The target is a bacterial DUF4253 domain-containing protein.

Target sequence: MKVPTKNPYEVLGYFGMGGYNDCPLPAEQIAVAKYWYEKHGAVPAVITYDEIEFYVEKPVQTFEEAKKLAVEHYAFCYDIVDQCYGTFEKLADGLYKNIQWYFWWD

Starting binder: QKKKLSLSKEEKKEILKLLKKSYENSESEEEFIEYLEKLFKKLPFSKNIEKYFEDVIDFDMDKEVAYIFFKNLIKSILQ

In silico complex, binder last:
Amino acid sequence: MKVPTKNPYEVLGYFGMGGYNDCPLPAEQIAVAKYWYEKHGAVPAVITYDEIEFYVEKPVQTFEEAKKLAVEHYAFCYDIVDQCYGTFEKLADGLYKNIQWYFWWD
Amino acid sequence: QKKKLSLSKEEKKEILKLLKKSYENSESEEEFIEYLEKLFKKLPFSKNIEKYFEDVIDFDMDKEVAYIFFKNLIKSILQ
Repeated sequence: MKVPTKNPYEVLGYFGMGGYNDCPLPAEQIAVAKYWYEKHGAVPAVITYDEIEFYVEKPVQTFEEAKKLAVEHYAFCYDIVDQCYGTFEKLADGLYKNIQWYFWWD
Repeated sequence: QKKKLSLSKEEKKEILKLLKKSYENSESEEEFIEYLEKLFKKLPFSKNIEKYFEDVIDFDMDKEVAYIFFKNLIKSILQ
């Protein structure tokens, strides 16, 4: 058994979550998670068959940044707006200074 | 003039094939991002996405991440 690397986003490759609807493939999850790790220090903290939760070391500090991030979150997992928050502004408000990010695919 | 067109299942499939080929064939991240900007203007995204488009394409974003985001954005266009 291989010990996980110091690159925390690679943990998504071990679990292989998703595989239905529009959930990104594990390799795609890793690529996006690496991008967010570099920008925000975001690391996967909870992974289930249909959920990913990140812990975020460097949360966005302005509403303008939160709105940009909300569009990226939508691009990763559109269900969090279309079936949960309802609007980009509500998602952005939830991301503002938030050390947790939550994704769920129907 | 109609700005917004709905996408049939077959149209979406064809657009995703073209996106993949553009991603594979582009010589630089800048070339691919330029393609995405043109494609974005032609697709029937929601008003919220259209309003914040210039905030989606980030110069920090590499080609692979941009491809993944746009692929999923296209999938989010219903019917």

Every structure and binding outcome described here is computed, not measured.

Step 1 is Met61→Phe/Ile68→Pro/Asn72→Asp. The binder's loop residue Met61 lies against target Tyr35. In its helix 4, Ile68 contacts target Glu28 and Val32, and Asn72 hydrogen-bonds to the backbone of target Ala75. With these mutations, affinity will probably fall sharply. No reliable binding mode emerges. Proline may disrupt the helix, and aspartate lacks asparagine's side-chain hydrogen-bond donor.

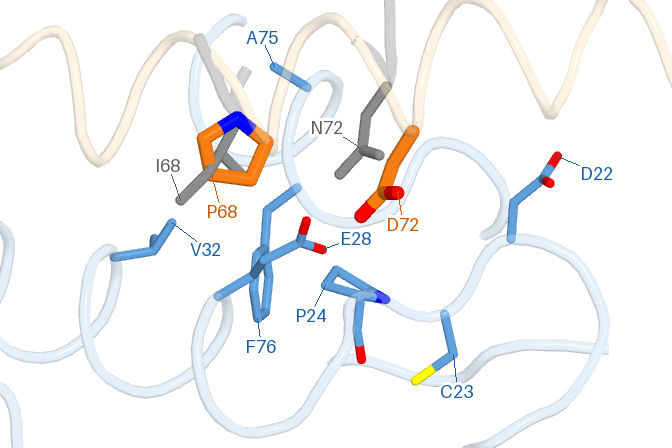
Asn72→Asp and Ile68→Pro overlaid on the earlier pose near target Glu28, Val32 and Ala75, with old side chains gray, new ones orange and target residues blue. These views use one predicted model apiece and draw its polar contacts as dashes; only those that persist from model to model count as bonds in the text.

Step 2 is Ile49→Tyr/Leu73→Phe. Ile49, in helix 3, touches target Tyr74 and Phe88, while Leu73, in helix 4, touches target Tyr74 and Ala75. Built from the incumbent, still the starting design, this variant is predicted to be much the weaker binder. Tyr49 loses target Tyr74 and Phe73 loses target Ala75, suggesting that the rings fit less well than branched aliphatic chains.

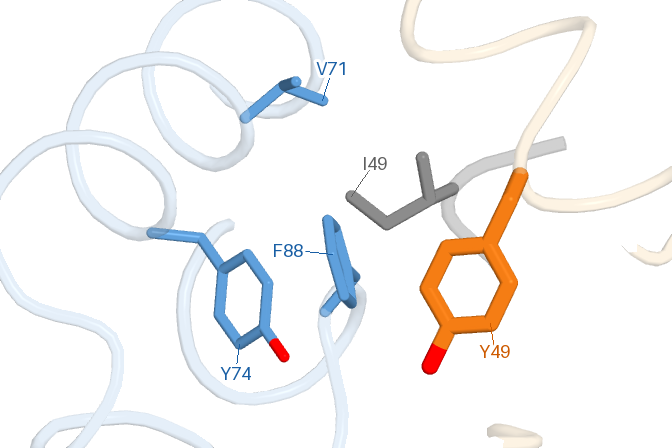
Ile49→Tyr beside target Val71, Tyr74 and Phe88.

Step 3 is Asp55→Glu/Val56→Glu/Phe69→Ile. In helix 3, Asp55 meets target Lys68 and Val56 meets target Val71. Phe69, in helix 4, sits among target Val32, Tyr35, Glu72 and Ala75. The mutations make the binder bind worse in the prediction. The pose shifts, Glu55 disengages, and Glu56 pairs with target Lys67 but approaches the like charge of target Glu64. Ile69 retains only target Val32 and Ala75, probably underfilling the ring's site.

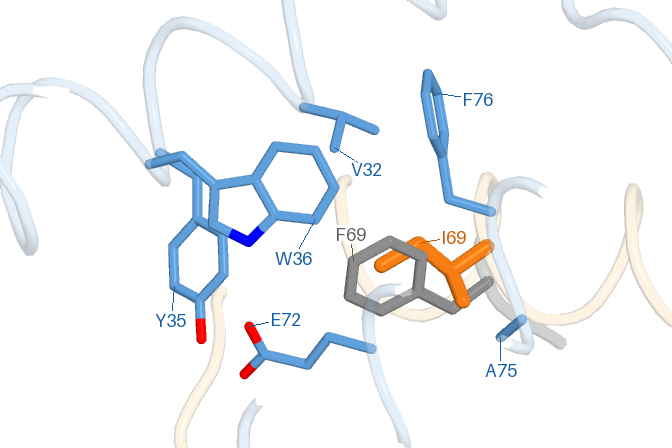
Phe69→Ile among target Val32, Tyr35, Trp36, Glu72 and Ala75.

Step 4 is Phe69→Tyr/Lys71→Ala/Lys75→Asp, all in helix 4. Phe69 fills the site just described, Lys71 forms a salt bridge with target Glu28, and Lys75 rests against target Asp22. Affinity is expected to drop steeply. The complex cannot be modelled with confidence, perhaps because the binder turns more negative opposite acidic residues and adds a hydroxyl to a largely nonpolar site.

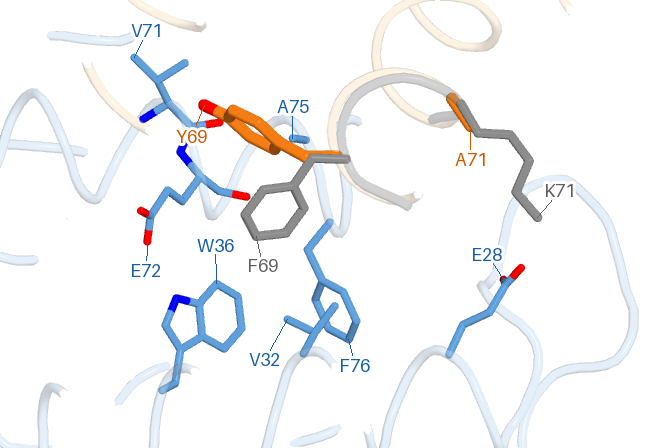
Phe69→Tyr and Lys71→Ala overlaid on the earlier pose near target Glu28, Val32 and Trp36.

Step 5 is Glu64→Asp/Ile68→Ala. In helix 4, Glu64 contacts target Ala31, and Ile68 spans target Glu28 and Val32. Against the incumbent, this is the weaker predicted binder. Asp64 only grazes target Ala31 and Ala68 misses target Val32. Both side chains seem too short, and a new hydrogen bond from Asn72 to the backbone of target Phe76 does not compensate.

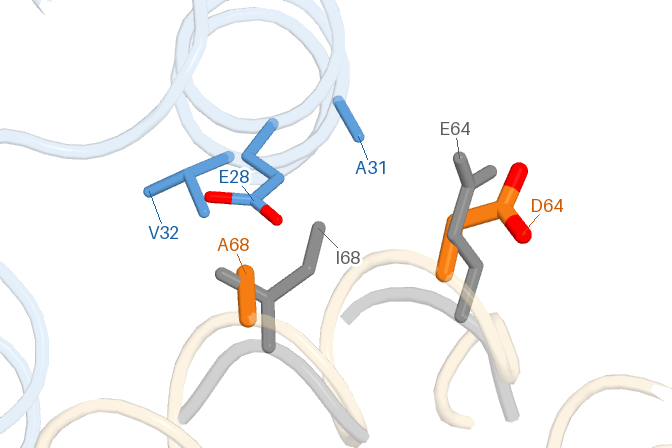
Ile68→Ala and Glu64→Asp opposite target Glu28, Ala31 and Val32.

Step 6 is Asp58→Asn/Lys71→Ile/Leu73→Ile. Asp58, in helix 3, has no lasting contact, Lys71 pairs with target Glu28, and Leu73 adjoins target Tyr74 and Ala75. These mutations make modelled binding far worse. Asn58 stays free and Ile73 keeps leucine's partners, but Ile71 touches nothing steadily. The missing salt bridge is a likely cost, despite new hydrogen bonds elsewhere.

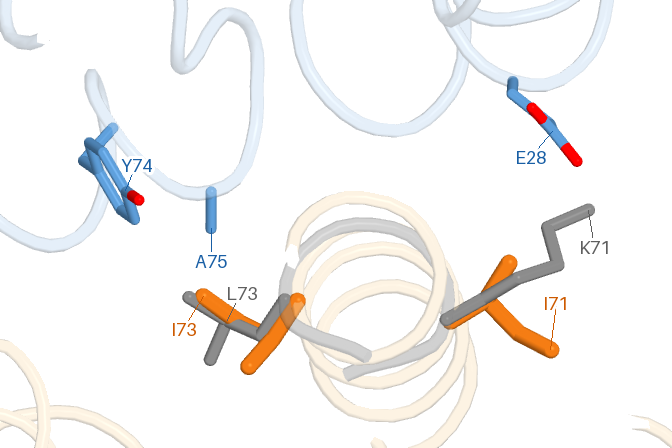
Leu73→Ile and Lys71→Ile near target Glu28, Tyr74 and Ala75.

Step 7 is Glu37→Lys/Tyr52→Ile/Asp55→Val. Glu37, in helix 2, is outside the interface. In helix 3, Tyr52 lies along target Lys67 and Val71, and Asp55 meets target Lys68. Affinity will probably decrease. Val55 finds target Val71, but neither Lys37 nor Ile52 engages. The binder's Asn48 and Ile49 both release target Phe88, so that end of helix 3 appears to lose its anchor.

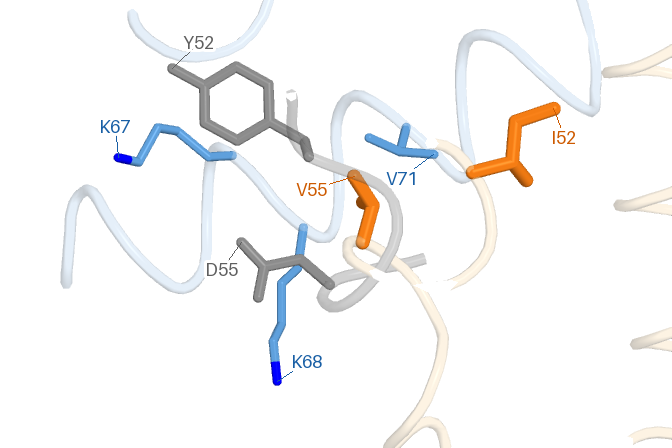
Asp55→Val and Tyr52→Ile near target Lys67, Lys68 and Val71.

Step 8 is Asp58→Ser/Val65→Leu/Ile68→Val. Asp58 is unengaged, while in helix 4 Val65 touches target Tyr35 and Ile68 touches target Glu28 and Val32. The variant is computed to be far weaker than the incumbent. Its placement is uncertain, though enlarging one hydrophobic side chain and shrinking its neighbor could spoil a close fit.

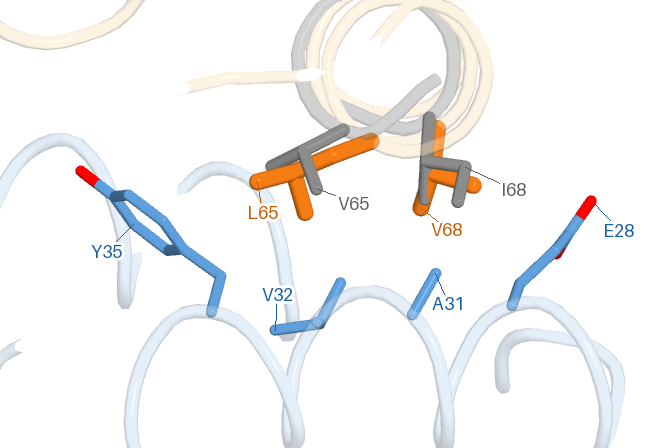
Val65→Leu and Ile68→Val with target Glu28, Ala31, Val32 and Tyr35.

Step 9 is Ser46→Asn/Lys71→Glu/Leu73→Pro. Ser46, in a loop, brushes target Phe88, Lys71 bridges to target Glu28, and Leu73 contacts target Tyr74 and Ala75. The mutations make predicted binding much worse. No dependable pose results. Charge reversal would turn attraction into repulsion, and proline probably distorts helix 4.

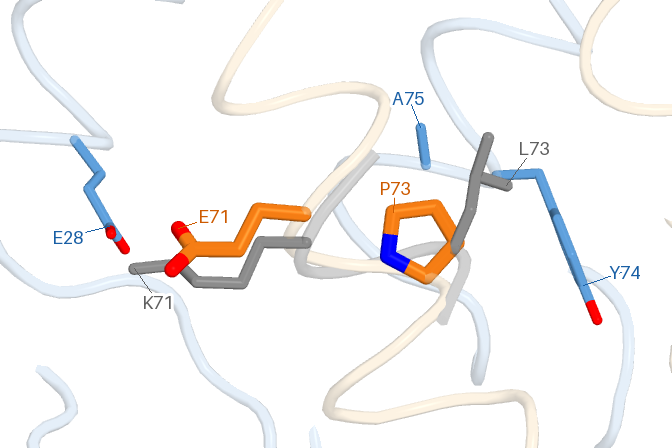
Leu73→Pro and Lys71→Glu with target Glu28, Tyr74 and Ala75.

Step 10 is Asn48→Ser/Val56→Ala/Asp60→Tyr. In helix 3, Asn48 touches target Phe88 and Val56 touches target Val71, while the loop residue Asp60 is free. Affinity is expected to decline. Ser48 and Ala56 keep those partners, Ala56 adds target Lys68, and Tyr60 skims target Tyr35. The contacts do not explain the loss, though alanine offers less hydrophobic surface.

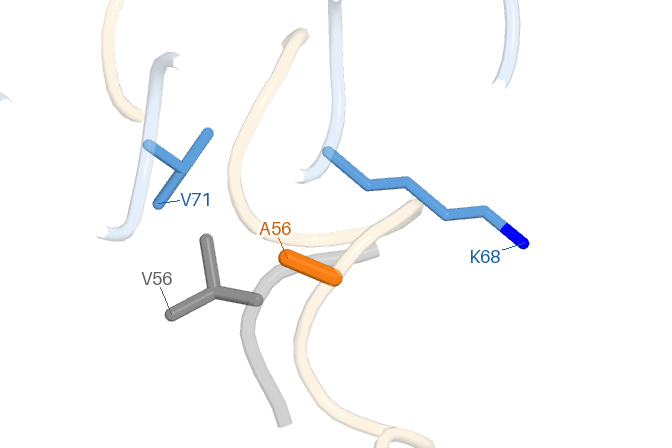
Val56→Ala beside target Lys68 and Val71.

Step 11 is Lys71→Phe/Asn72→Ala. These residues provide the salt bridge to target Glu28 and the hydrogen bond to the backbone of target Ala75. Compared with the incumbent, the variant is a much weaker binder in the model. Phe71 finds no stable partner and Ala72 hardly reaches target Ala75. Nonpolar side chains cannot supply either bond, which probably accounts for the drop.

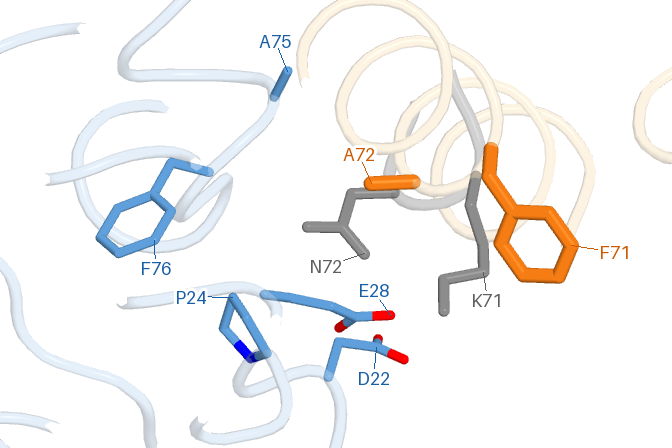
Asn72→Ala and Lys71→Phe near target Glu28, Ala75 and Phe76.

Step 12 is Asp58→Leu/Ile68→Leu. Asp58 has no steady partner, and Ile68 contacts target Glu28 and Val32. The pair makes computed binding worse. Leu58 remains unengaged, and Leu68 loses target Val32, as alanine did. Since leucine matches isoleucine in size, the position of the branch may matter.

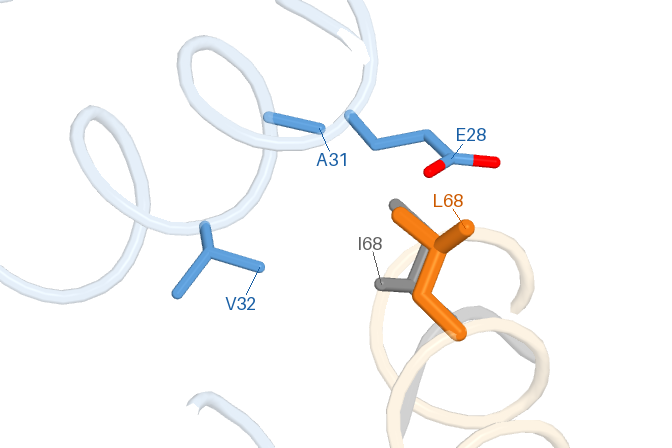
Ile68→Leu opposite target Glu28, Ala31 and Val32.

Step 13 is Tyr52→Glu/Asp55→Ser. Tyr52 covers target Lys67 and Val71, and Asp55 reaches target Lys68. Affinity will probably go down. Glu52 makes only glancing contact with target Val71, as does Ser55 with target Lys68. Helix 3 seems to give up packing with nothing to replace it.

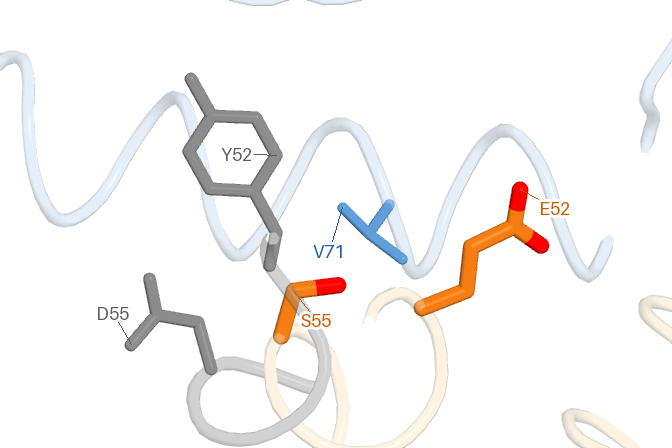
Tyr52→Glu and Asp55→Ser near target Val71, with the old binder overlaid on the new pose.

Step 14 is Lys3→Tyr/Tyr52→Ile/Ser76→Ala. Lys3, in the N-terminal loop, has no steady contact. Tyr52 touches target Lys67 and Val71, and Ser76, in helix 4, touches target Tyr74 and Tyr78. The variant is predicted to be by far the stronger binder and becomes the incumbent, carrying all three mutations forward.

Tyr3 nestles against target Tyr74 and Phe88 and hydrogen-bonds to target Asp82. The binder's Lys4 gains a hydrogen bond to target Tyr74 and a salt bridge to target Asp82, and its Asp58 hydrogen-bonds to target Tyr35. Ile52 now contacts target Phe88 in place of Asn48 and Ile49, while Ala76 keeps serine's partners. Recruiting the N-terminus plausibly explains the gain. Ile52 made no contact in step 7, so its role seems to depend on context, and no mutation can be credited alone.

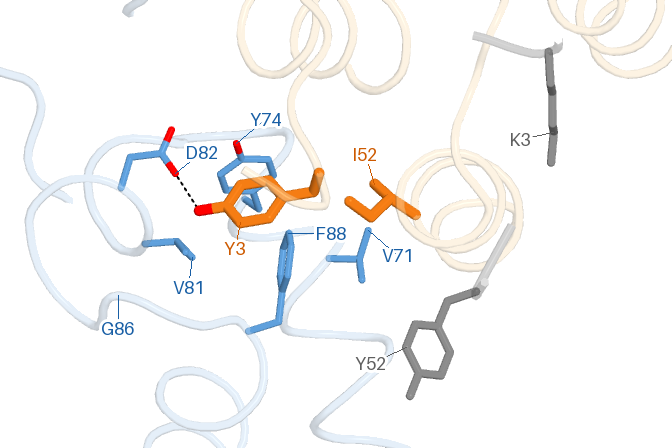
Tyr52→Ile and Lys3→Tyr near target Tyr74, Asp82 and Phe88, with the old binder overlaid on the new pose.

Step 15 is Ile52→Phe/Met61→Val/Glu64→His. The outgoing residues touch target Phe88, Tyr35 and Ala31, respectively. The mutations make predicted binding far worse than the new incumbent's. Phe52 adds target Tyr74 and Val61 keeps its partner, but His64 scarcely meets target Ala31. Phe69 loses a contact with target Trp36, and Asp58 its bond to target Tyr35, hinting that the binder sits less snugly.

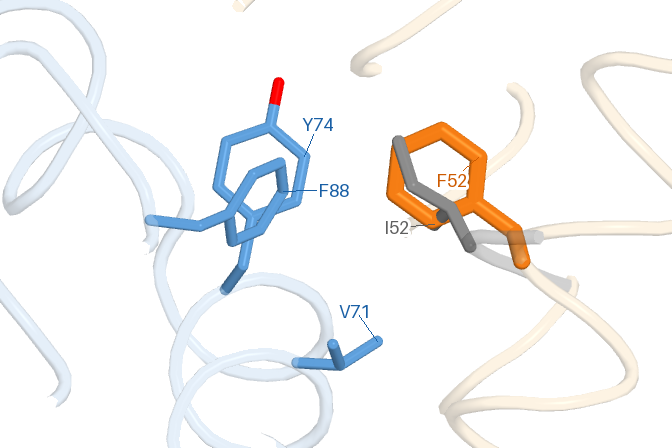
Ile52→Phe beside target Val71, Tyr74 and Phe88.

Step 16 is Asp58→Glu/Leu73→Phe. Asp58 now bonds to target Tyr35 and Lys39, close to the like-charged target Glu72. Leu73 contacts target Tyr74 and Ala75. Affinity will probably fall a long way. Glu58 switches to a salt bridge with target Lys68, and Tyr3 loses its bond to target Asp82. Phe73 misses target Ala75, as in step 2, again suggesting a poor fit for the ring.

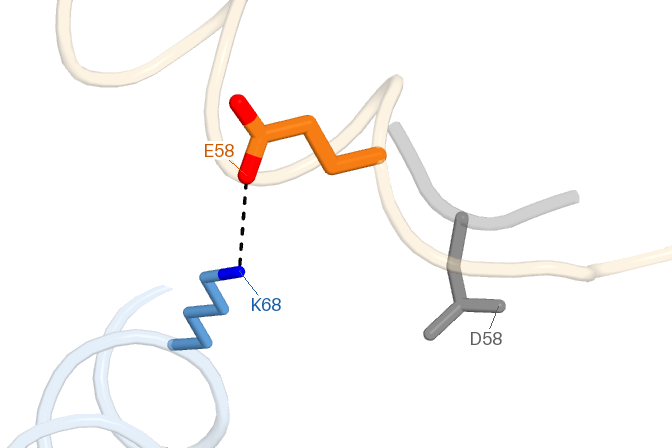
Asp58→Glu with target Lys68, the old binder overlaid on the new pose.

Step 17 is Ile52→Gly/Glu64→Arg/Asn72→Ala. Ile52 touches target Phe88, Glu64 touches target Ala31, and Asn72 bonds to the backbone of target Ala75. This variant of the incumbent is expected to be far weaker. The model settles on no trustworthy arrangement. Glycine removes a hydrophobic contact and may loosen helix 3, while alanine cannot make the hydrogen bond.

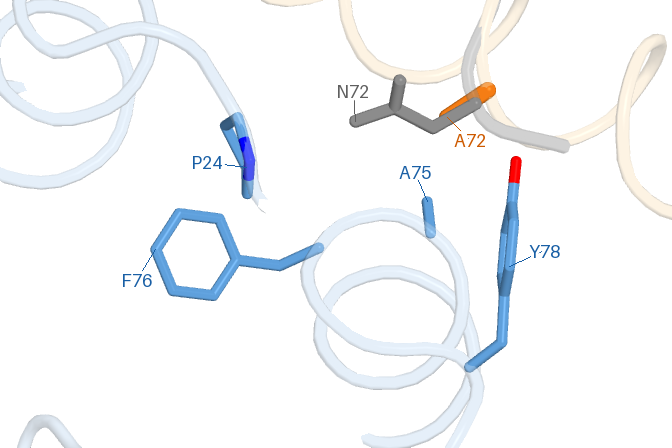
Asn72→Ala near target Pro24, Ala75, Phe76 and Tyr78.

Step 18 is Lys4→Asn/Phe69→Val/Ala76→Leu. Lys4 bonds to target Tyr74 and Asp82, Phe69 sits among target Val32, Tyr35, Trp36, Glu72 and Ala75, and Ala76 adjoins target Tyr74 and Tyr78. The mutations make modelled binding much worse. The pose is unresolved, but asparagine cannot form the salt bridge, valine likely leaves a cavity, and leucine may crowd the tyrosines.

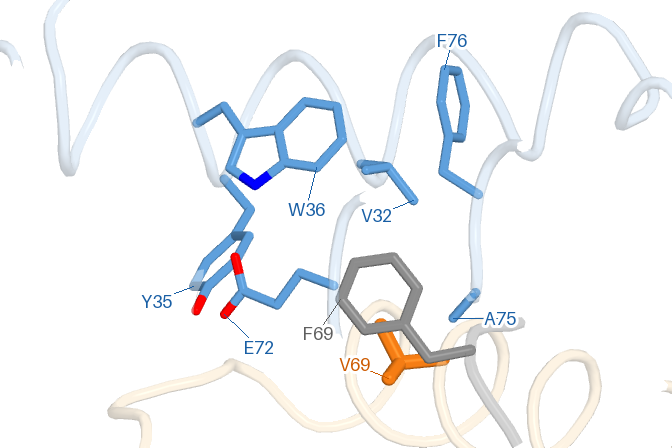
Phe69→Val among target Val32, Tyr35, Trp36, Glu72 and Ala75.

Step 19 is Val56→Ile/Phe59→Ala. Val56 contacts target Val71 and Glu72, and the loop residue Phe59 has no steady partner. Affinity will probably increase, and both mutations enter the incumbent. Ile56 keeps the same partners with a larger side chain, and Ala59 lightly touches target Tyr35 and Glu72. Asp58 gives up its bonds to target Tyr35 and Lys39 but also escapes target Glu72. Fuller packing and less repulsion may each help, though the two mutations are not tested apart.

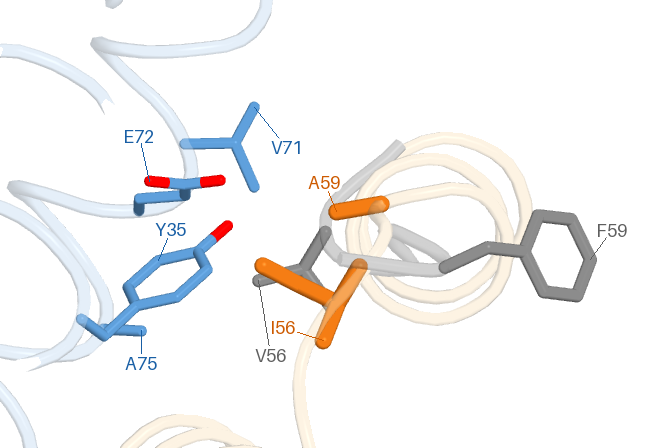
Val56→Ile and Phe59→Ala near target Tyr35, Val71 and Glu72.

This is the best design overall, with a confidently modelled interface and predicted binding far better than the start's. It carries Lys3→Tyr/Tyr52→Ile/Val56→Ile/Phe59→Ala/Ser76→Ala.

Final binder: QKYKLSLSKEEKKEILKLLKKSYENSESEEEFIEYLEKLFKKLPFSKNIEKIFEDIIDADMDKEVAYIFFKNLIKAILQ

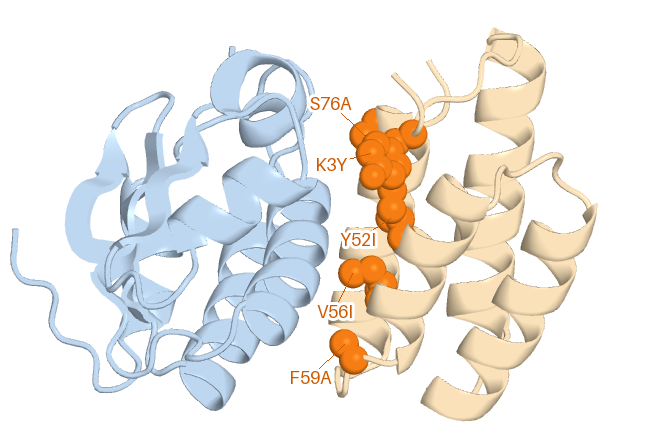
The final complex, with the target pale blue, the binder pale orange and the side chains that differ from the start as orange spheres.

The predictions favor an intact helix 4 with closely fitted hydrophobic side chains: Val65 against target Ala31 and Tyr35, Ile68 against target Val32, Phe69 among target Val32, Tyr35, Trp36 and Ala75, and Leu73 and a small residue at 76 beside target Tyr74. Nearby, they favor Met61 on target Tyr35 and Glu64 on target Ala31. The preferred polar anchors are positive charges at binder positions 4 and 71, facing target Asp82 and Glu28, and a donor at 72 for the backbone of target Ala75. The best model also places Tyr3 and Ile52 on target Phe88 and Ile56 on target Val71, with a small residue at 59.

The predictions disfavor proline in helix 4, loss of the charge at binder position 71 or the donor at 72, smaller side chains at 68 and 69, and a ring at 73. Because every step combines mutations, these preferences are inferences rather than isolated effects.